Biochemist: The target is a DUF2927 domain-containing protein from Hymenobacteraceae, possibly just one domain of it, and the binder is an 85-residue minibinder.

Target: MKKTFILFAFLSFLFTGCLTEEEEVTPELTQYDQSVISYFKEIGLGFFFGGSSEITRRWETDIKVYIEGTPTAENLSEFQKVRNEINALATNGFSIEVVSDKSQSNTTLFFGSVEQFSTLYPASAEVARVNLRAFSVWWNPSQEIYKSQIFIDNQQATATQQKSWTRGMLTGSIGLGQVSPTYSESIFYSKANTNTAFTQLDKDLIRLLYHPNMRIGLNKDEVGKVLENILLDEK

Starting binder: MKLVKDEPKYHGEYKVKEKNGKYTLTLLLLAEEDGKEKFVPIKLKFKKDIDDDELDEVLEKHKDEFDDDDFDFFKKQVKKVKKKL

The predicted pose of the binder on its target:
Amino acid sequence: MKKTFILFAFLSFLFTGCLTEEEEVTPELTQYDQSVISYFKEIGLGFFFGGSSEITRRWETDIKVYIEGTPTAENLSEFQKVRNEINALATNGFSIEVVSDKSQSNTTLFFGSVEQFSTLYPASAEVARVNLRAFSVWWNPSQEIYKSQIFIDNQQATATQQKSWTRGMLTGSIGLGQVSPTYSESIFYSKANTNTAFTQLDKDLIRLLYHPNMRIGLNKDEVGKVLENILLDEK
Amino acid sequence: MKLVKDEPKYHGEYKVKEKNGKYTLTLLLLAEEDGKEKFVPIKLKFKKDIDDDELDEVLEKHKDEFDDDDFDFFKKQVKKVKKKL
């Protein structure tokens, strides 16, 4: 009886030790993750100009692009490259598609001269003349983007500018509508730039805006919590 | 002019040029006139290191172009853009 009692106590101590050997590793946000969250709050809440509230907005349907004007082969090649990159980053089933019939589109993408664009869209003539590129988006009462219009000049702009603006205007039209002076290599850089590629940070903003667990209508504090959960779950 | 400030859409642009320590800022505001919408350019020039009081003085020169609500919106847009410069 005494030997059995000592063995029971020894096994009890061993069981307690075994229970404490399963260390729960709590994943933590990295410095990079914190930079992603901070930059998402700069870029992904509202649009840089106008009266839009600072909440998440995105498309909840596919984008159906009708291409207008006189696009060059390089214009079409860059558009397809950007489209493919965005489609690969969006994991919620969202996609950008091309349609051959304007009546089936929800987005128009015009490549051409300021004069050609201004004849077709006279209300936007001053934007086209001043900036040589622009986008407009519309959203419904549920804050879902359902329509856009994009202009890229291809007569006055350099080839590099046309590539940069095709990427920037298309990406802004999906709901990443802010700009920032924080990262000079970013497609969202607010100062004069001809950046022609997404940085990893830019790619992460696209992926997170079009993540299955991201939601429309989130403010700065709410989106911060959602992003923390997404990034922690991905570890 | 009467500005279109409706939230359910995004329209608006700006252009900035820097020369000799000064900004030339062109705002493209969506306005309504005679039932039609169009973009209207407004140009501002100011020093890069302009303080808030000096900027307010520059903006006040445009007050008569707007009603009170539109002028407040215009000032807000200029200040948003300046923060990104």

What is the site like?

Structural biologist: It spans a target strand from R133 to W139, a helix carrying V127 and V130, and a loop with F47, F48 and F49. Every structure and binding effect here is computed by prediction, not measured. Each design mutates the parent sequence, meaning the best binder so far.

Biochemist: What happens with P to K at position 8 and K to M at position 38?

Structural biologist: Computed binding drops sharply. Binder P8 makes a backbone hydrogen bond with target W139, while K38 only grazes target A123. The mutant cannot be placed reliably, so neither mutation can be singled out.

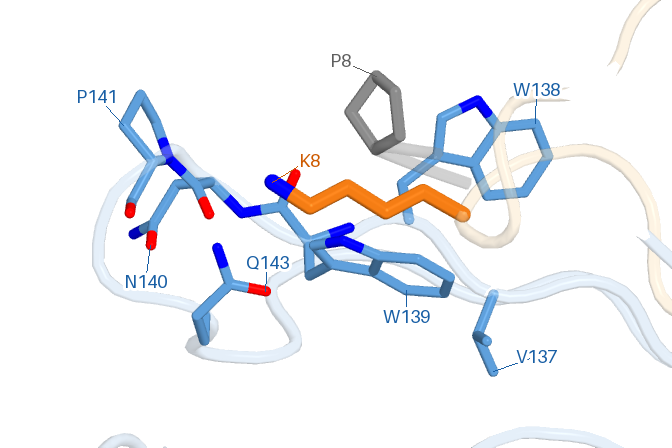
P to K at position 8, overlaid on the parent's pose near target W138 and W139, with the old side chain gray, the new one orange and target residues blue. Throughout, dashed lines are the polar contacts of just the one model drawn; some don't hold up in repeat predictions, and the text doesn't count them.

Biochemist: And Q to K at position 77, with L to Y at position 85?

Structural biologist: That ranks worse. Y85 gains contact with target S190, but binder positions 77 and 80 both lose hydrogen bonds to the target's G50 backbone, which may loosen the hold on that loop.

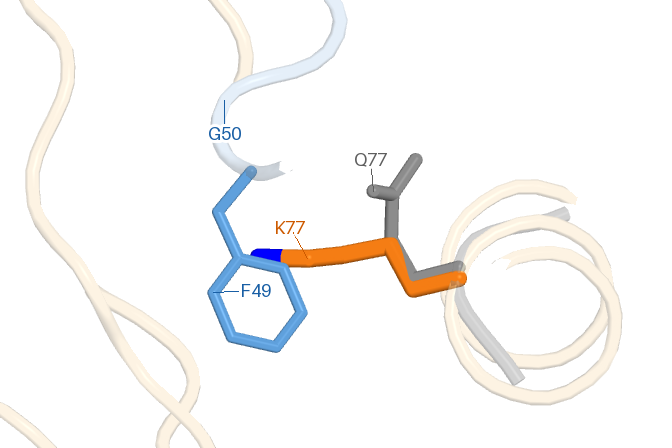
Q to K at position 77, beside target F49 and G50.

Biochemist: What about Y to A at position 10?

Structural biologist: Computed binding is about level, and the parent sequence stays. Alanine gives up target F48, F49 and F135, yet still touches F47 and W139 and keeps the backbone hydrogen bond with V137. The ring appears dispensable.

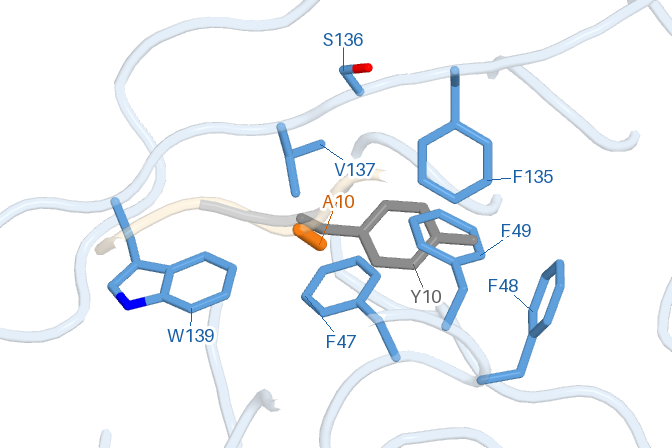
Y to A at position 10, among target F47, F49, V137 and W139.

Biochemist: How does L to F at position 28 fare?

Structural biologist: It brings a predicted gain and becomes the parent sequence. Leucine touches target E126, V127 and V130; phenylalanine rests on the valines, whose nonpolar surface may suit a broad ring. Elsewhere, binder Y14 and K84 gain hydrogen bonds to the target backbone, though H11 loses contact with target S136.

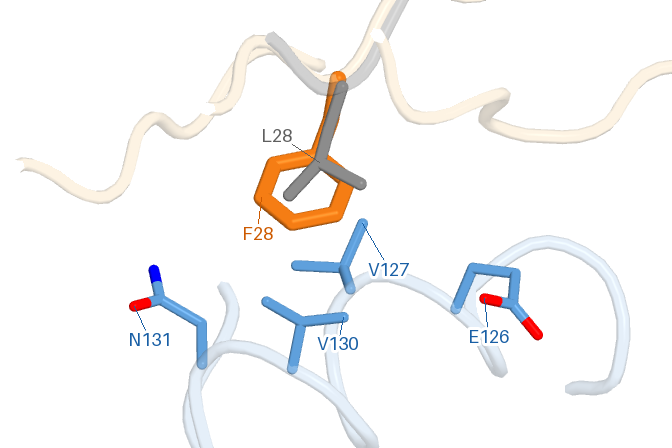
L to F at position 28, beside target E126, V127 and V130.

Biochemist: What about E to Y at position 13 and L to M at position 27?

Structural biologist: The modelled interaction gets weaker. Y13 keeps target A134 and adds V127, while M27 meets target F49 as leucine does. Binder Y14 loses target V179, but the contacts offer no clear explanation.

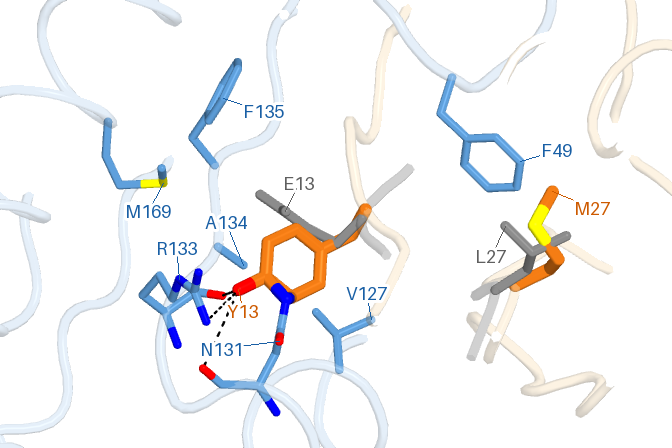
E to Y at position 13 and L to M at position 27, near target F49, V127 and A134.

Biochemist: And L to W at position 27, with F to Y at position 28?

Structural biologist: A large predicted loss, with no dependable binding geometry. In the parent sequence, L27 lies against target F49, and F28 against target V127 and V130. Extra bulk or a hydroxyl might fit poorly on these nonpolar surfaces.

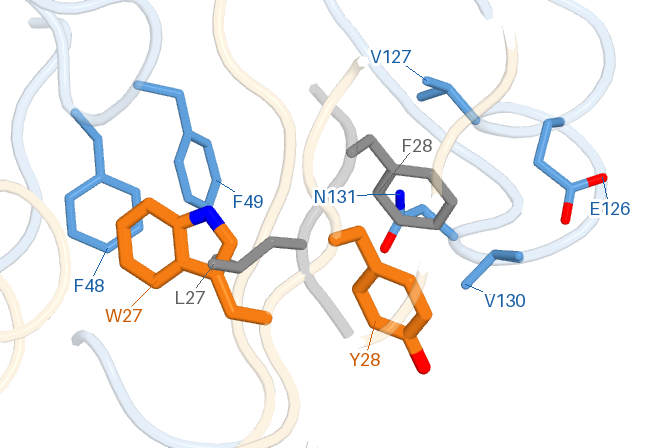
L to W at position 27 and F to Y at position 28, near target F49, V127 and V130.

Biochemist: What comes of E to K at position 7 and P to W at position 8?

Structural biologist: The design ranks far worse, and its placement is uncertain. Binder E7 only brushes target W139, whereas P8 rests on it and pairs with its backbone. Proline may hold this loop in shape, although both designs replacing it carry another mutation.

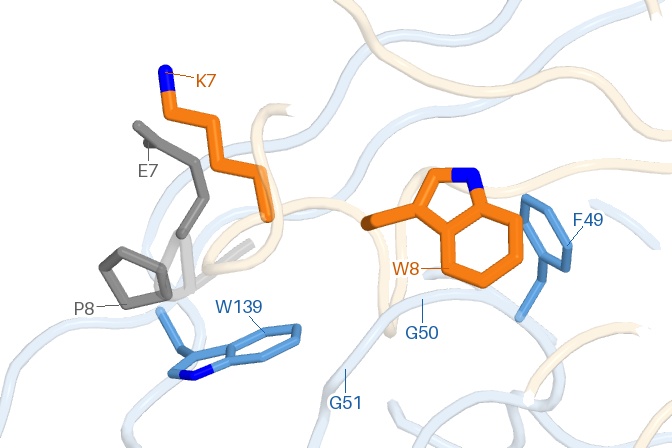
E to K at position 7 and P to W at position 8, overlaid on the parent's pose near target G50 and W139.

Biochemist: How about Y to P at position 14 and K to H at position 15?

Structural biologist: Computed binding goes up, and both mutations carry forward. P14 keeps target F48 and adds F49, giving up tyrosine's contacts with N131, V179 and S190. H15 lies against target V130 and N131, without lysine's hydrogen bond to V130. Binder E13 now bonds to target N131 through its backbone. Proline may stiffen the loop usefully, but the credit cannot be divided.

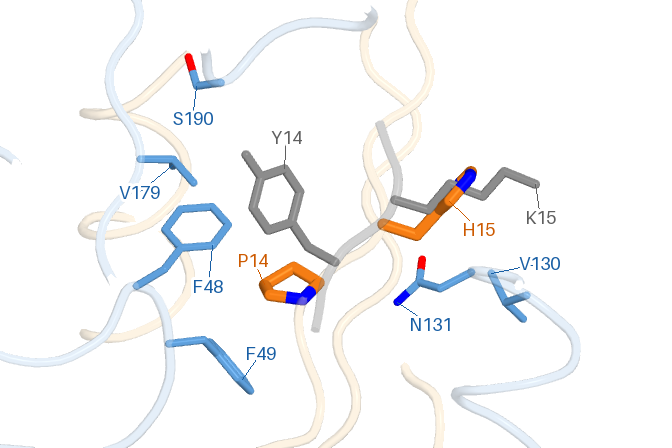
Y to P at position 14 and K to H at position 15, near target F48, F49, V130 and N131.

Biochemist: And K to E at position 9, with P to A at position 14?

Structural biologist: Computed binding goes down. E9 adds a hydrogen bond to target W138, but A14 lacks proline's contact with target F49, and binder E13 loses target F48 and N131. A shifted loop may outweigh the new bond.

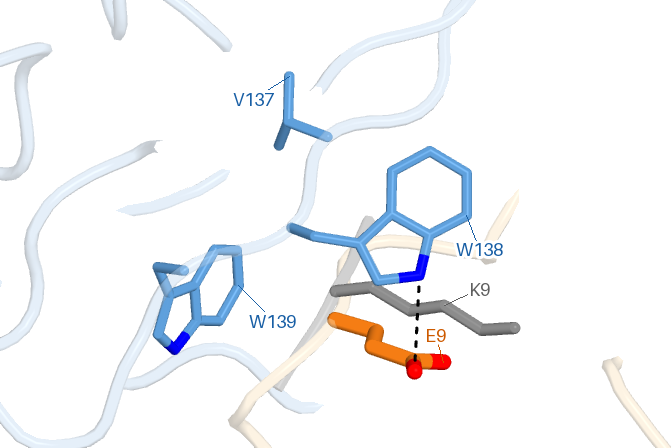
K to E at position 9, beside target V137, W138 and W139.

Biochemist: What about Y to I at position 10 and E to Q at position 13?

Structural biologist: The ranking hardly moves, so neither is kept. I10 trades target F135 for G50 and packing on V137, while Q13 trades target F48 for F49 and M169. Binder L27, L29 and Q77 lose target F49, so gains and losses may cancel.

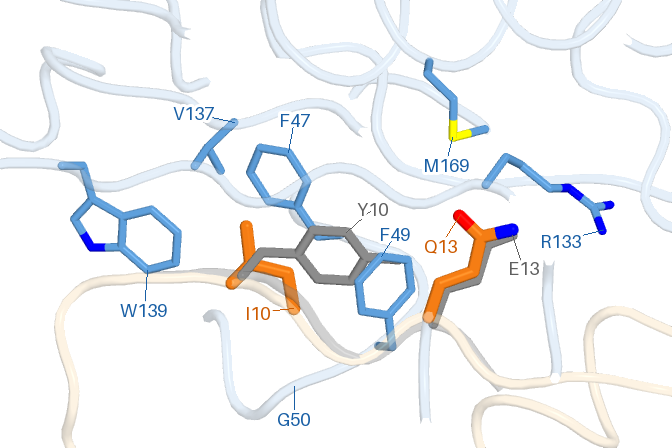
Y to I at position 10 and E to Q at position 13, near target F49, V137 and M169.

Biochemist: How do F to H at position 28 and L to A at position 85 fare?

Structural biologist: They give a steep predicted loss and no trustworthy complex. Binder L85 scarcely reaches the target, while F28 covers target E126, V127 and V130. Polar histidine on that patch is the likelier cause, though it is not isolated.

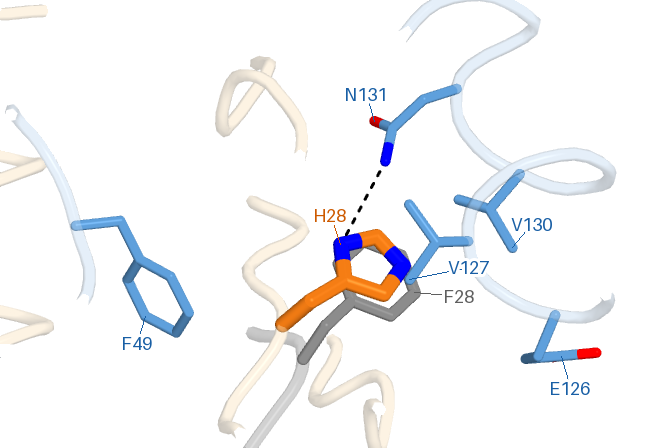
F to H at position 28, beside target E126, V127 and V130.

Biochemist: And Y to A at position 10, with E to Q at position 13?

Structural biologist: The modelled interaction gets stronger, making this the parent sequence. A10 retains the backbone bond with target V137. Q13 keeps target F48 and N131, adds F49 and A134, and hydrogen-bonds to the R133 and F135 backbones. Its amide can donate hydrogen bonds, which glutamate's carboxylate cannot. Since Q13 brings no predicted gain alongside I10, the smaller alanine may let it settle against the strand.

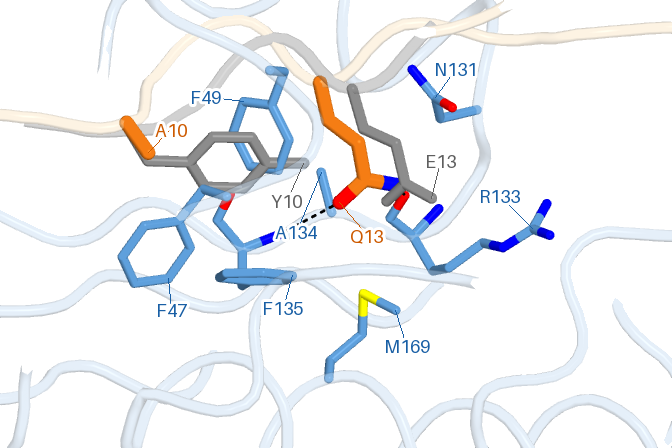
Y to A at position 10 and E to Q at position 13, near target F49, R133, A134 and F135.

Biochemist: What happens with A to I at position 10 and F to I at position 28?

Structural biologist: That ranks far worse. I10 adds target G50, but I28 loses target E126, and binder Q13 loses target F48, F49 and its bond to R133. Both a displaced glutamine and the missing ring could contribute.

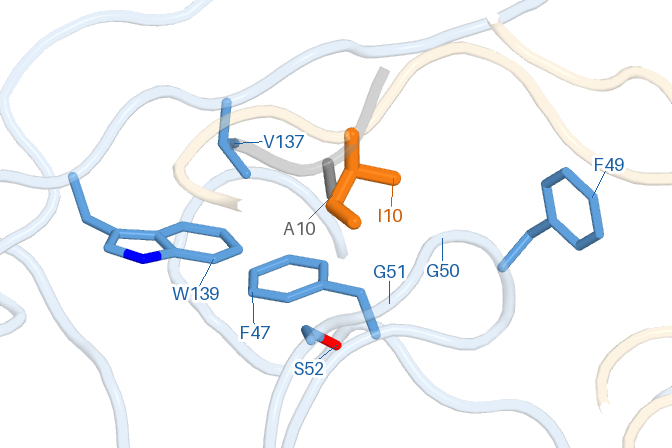
A to I at position 10, among target F47, F49, G50 and W139.

Biochemist: And Q to D at position 13, with L to E at position 85?

Structural biologist: Computed binding falls a long way. E85 gains a backbone hydrogen bond to target K191, but D13 retains only its backbone bond to target N131. Aspartate is shorter and lacks the amide donor, which plausibly costs it glutamine's other contacts.

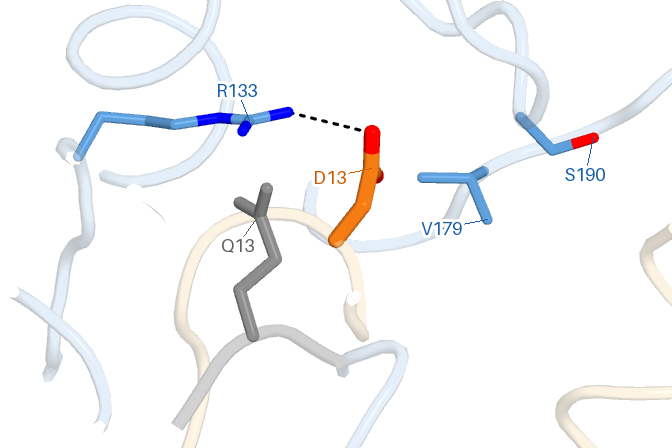
Q to D at position 13, with the old binder overlaid on the new pose, near target R133, V179 and S190.

Biochemist: What about A to I at position 10 and F to R at position 28?

Structural biologist: The modelled interaction is much weaker, with no reliable pose to inspect. In the parent sequence, A10 sits among target F47, F49 and W139, and F28 covers the target's helical valines. Crowding the former spot or putting a charge on the latter could be responsible.

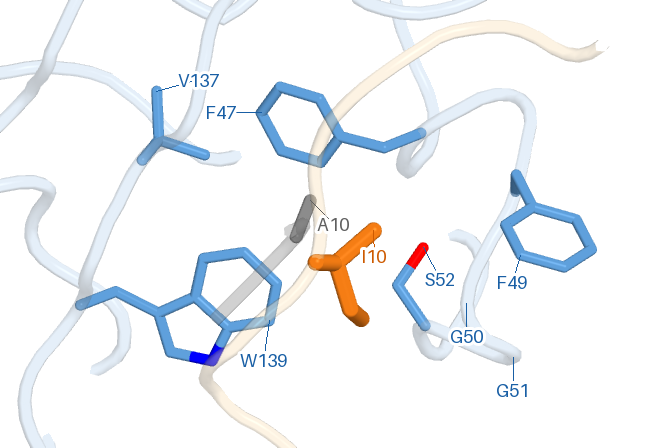
A to I at position 10, near target F47, F49, V137 and W139.

Biochemist: How about G to Y at position 12 and F to L at position 28?

Structural biologist: It is a predicted loss. Where glycine makes little contact, Y12 pairs with the target's F135 backbone and touches M169. However, binder Q13 loses target F48 and R133. L28 meets the same residues as phenylalanine, but reverses an earlier predicted gain, so either mutation may matter.

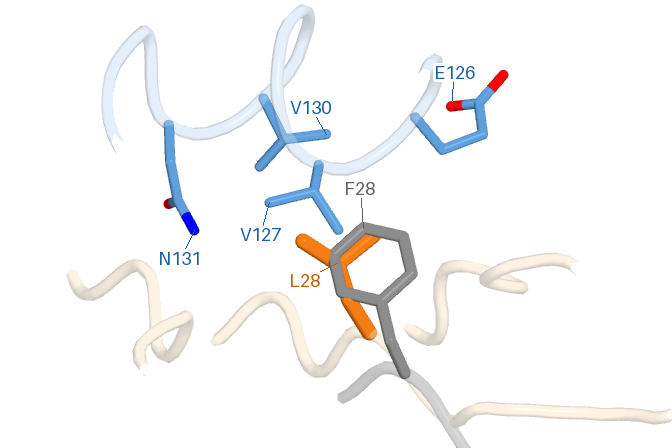
F to L at position 28, beside target E126, V127 and V130.

Biochemist: And A to L at position 10, with Q to T at position 77?

Structural biologist: This design ranks worse. Position 77 hardly meets the target either way. L10 shifts to target F135 and S136, losing alanine's contacts with F47, F49 and W139 and the V137 backbone bond. Tyrosine keeps that bond in earlier designs, so size alone seems an incomplete explanation.

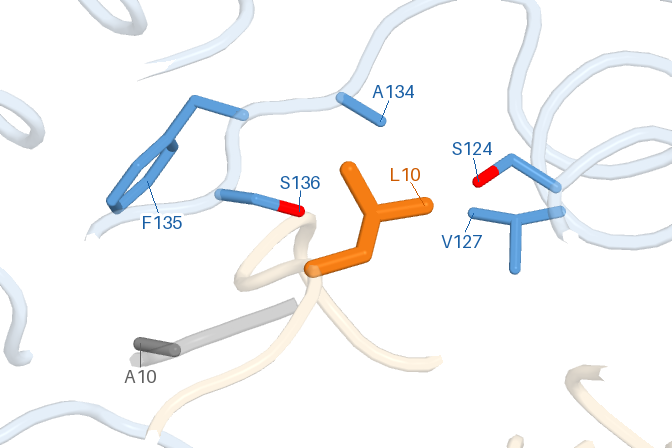
A to L at position 10, with the old binder overlaid on the new pose, near target A134, F135 and S136.

Biochemist: Which design ranks best overall?

Structural biologist: The one whose mutations give A10, Q13, P14, H15 and F28. It ranks far better than the start, with a confidently predicted interface.

Its sequence is: MKLVKDEPKAHGQPHVKEKNGKYTLTLFLLAEEDGKEKFVPIKLKFKKDIDDDELDEVLEKHKDEFDDDDFDFFKKQVKKVKKKL

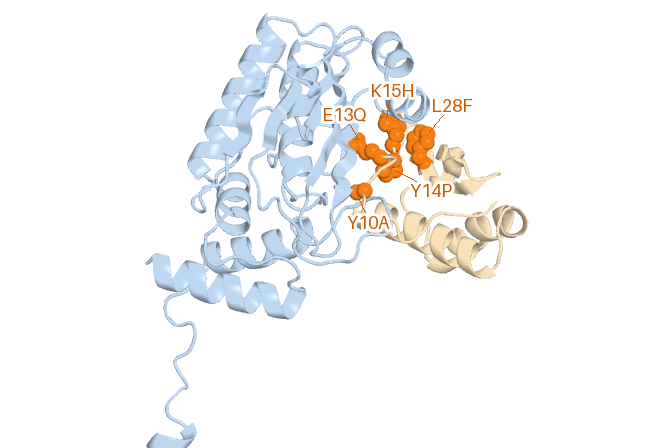
The whole final complex, with the target pale blue, the binder pale orange and side chains that differ from the start as orange spheres.

Biochemist: So what does this target want from a binder?

Structural biologist: The predictions favor a loop whose backbone pairs with target W139 and V137, through proline at position 8 and a small alanine at 10. Glutamine at 13 bridges the target's strand and phenylalanine loop. Proline at 14 and histidine at 15, favored as a pair, cover target F48 and F49, and V130 and N131, respectively. Phenylalanine at 28 suits target V127 and V130, while binder K80 and K84 supply hydrogen bonds to the target backbone.

Mostly from paired mutations, the predictions argue against replacing either proline, putting aspartate at 13, or using polar or aliphatic side chains at 28. They also disfavor extra contacts that come at the expense of binder Q13's hydrogen bonds or the backbone pairing.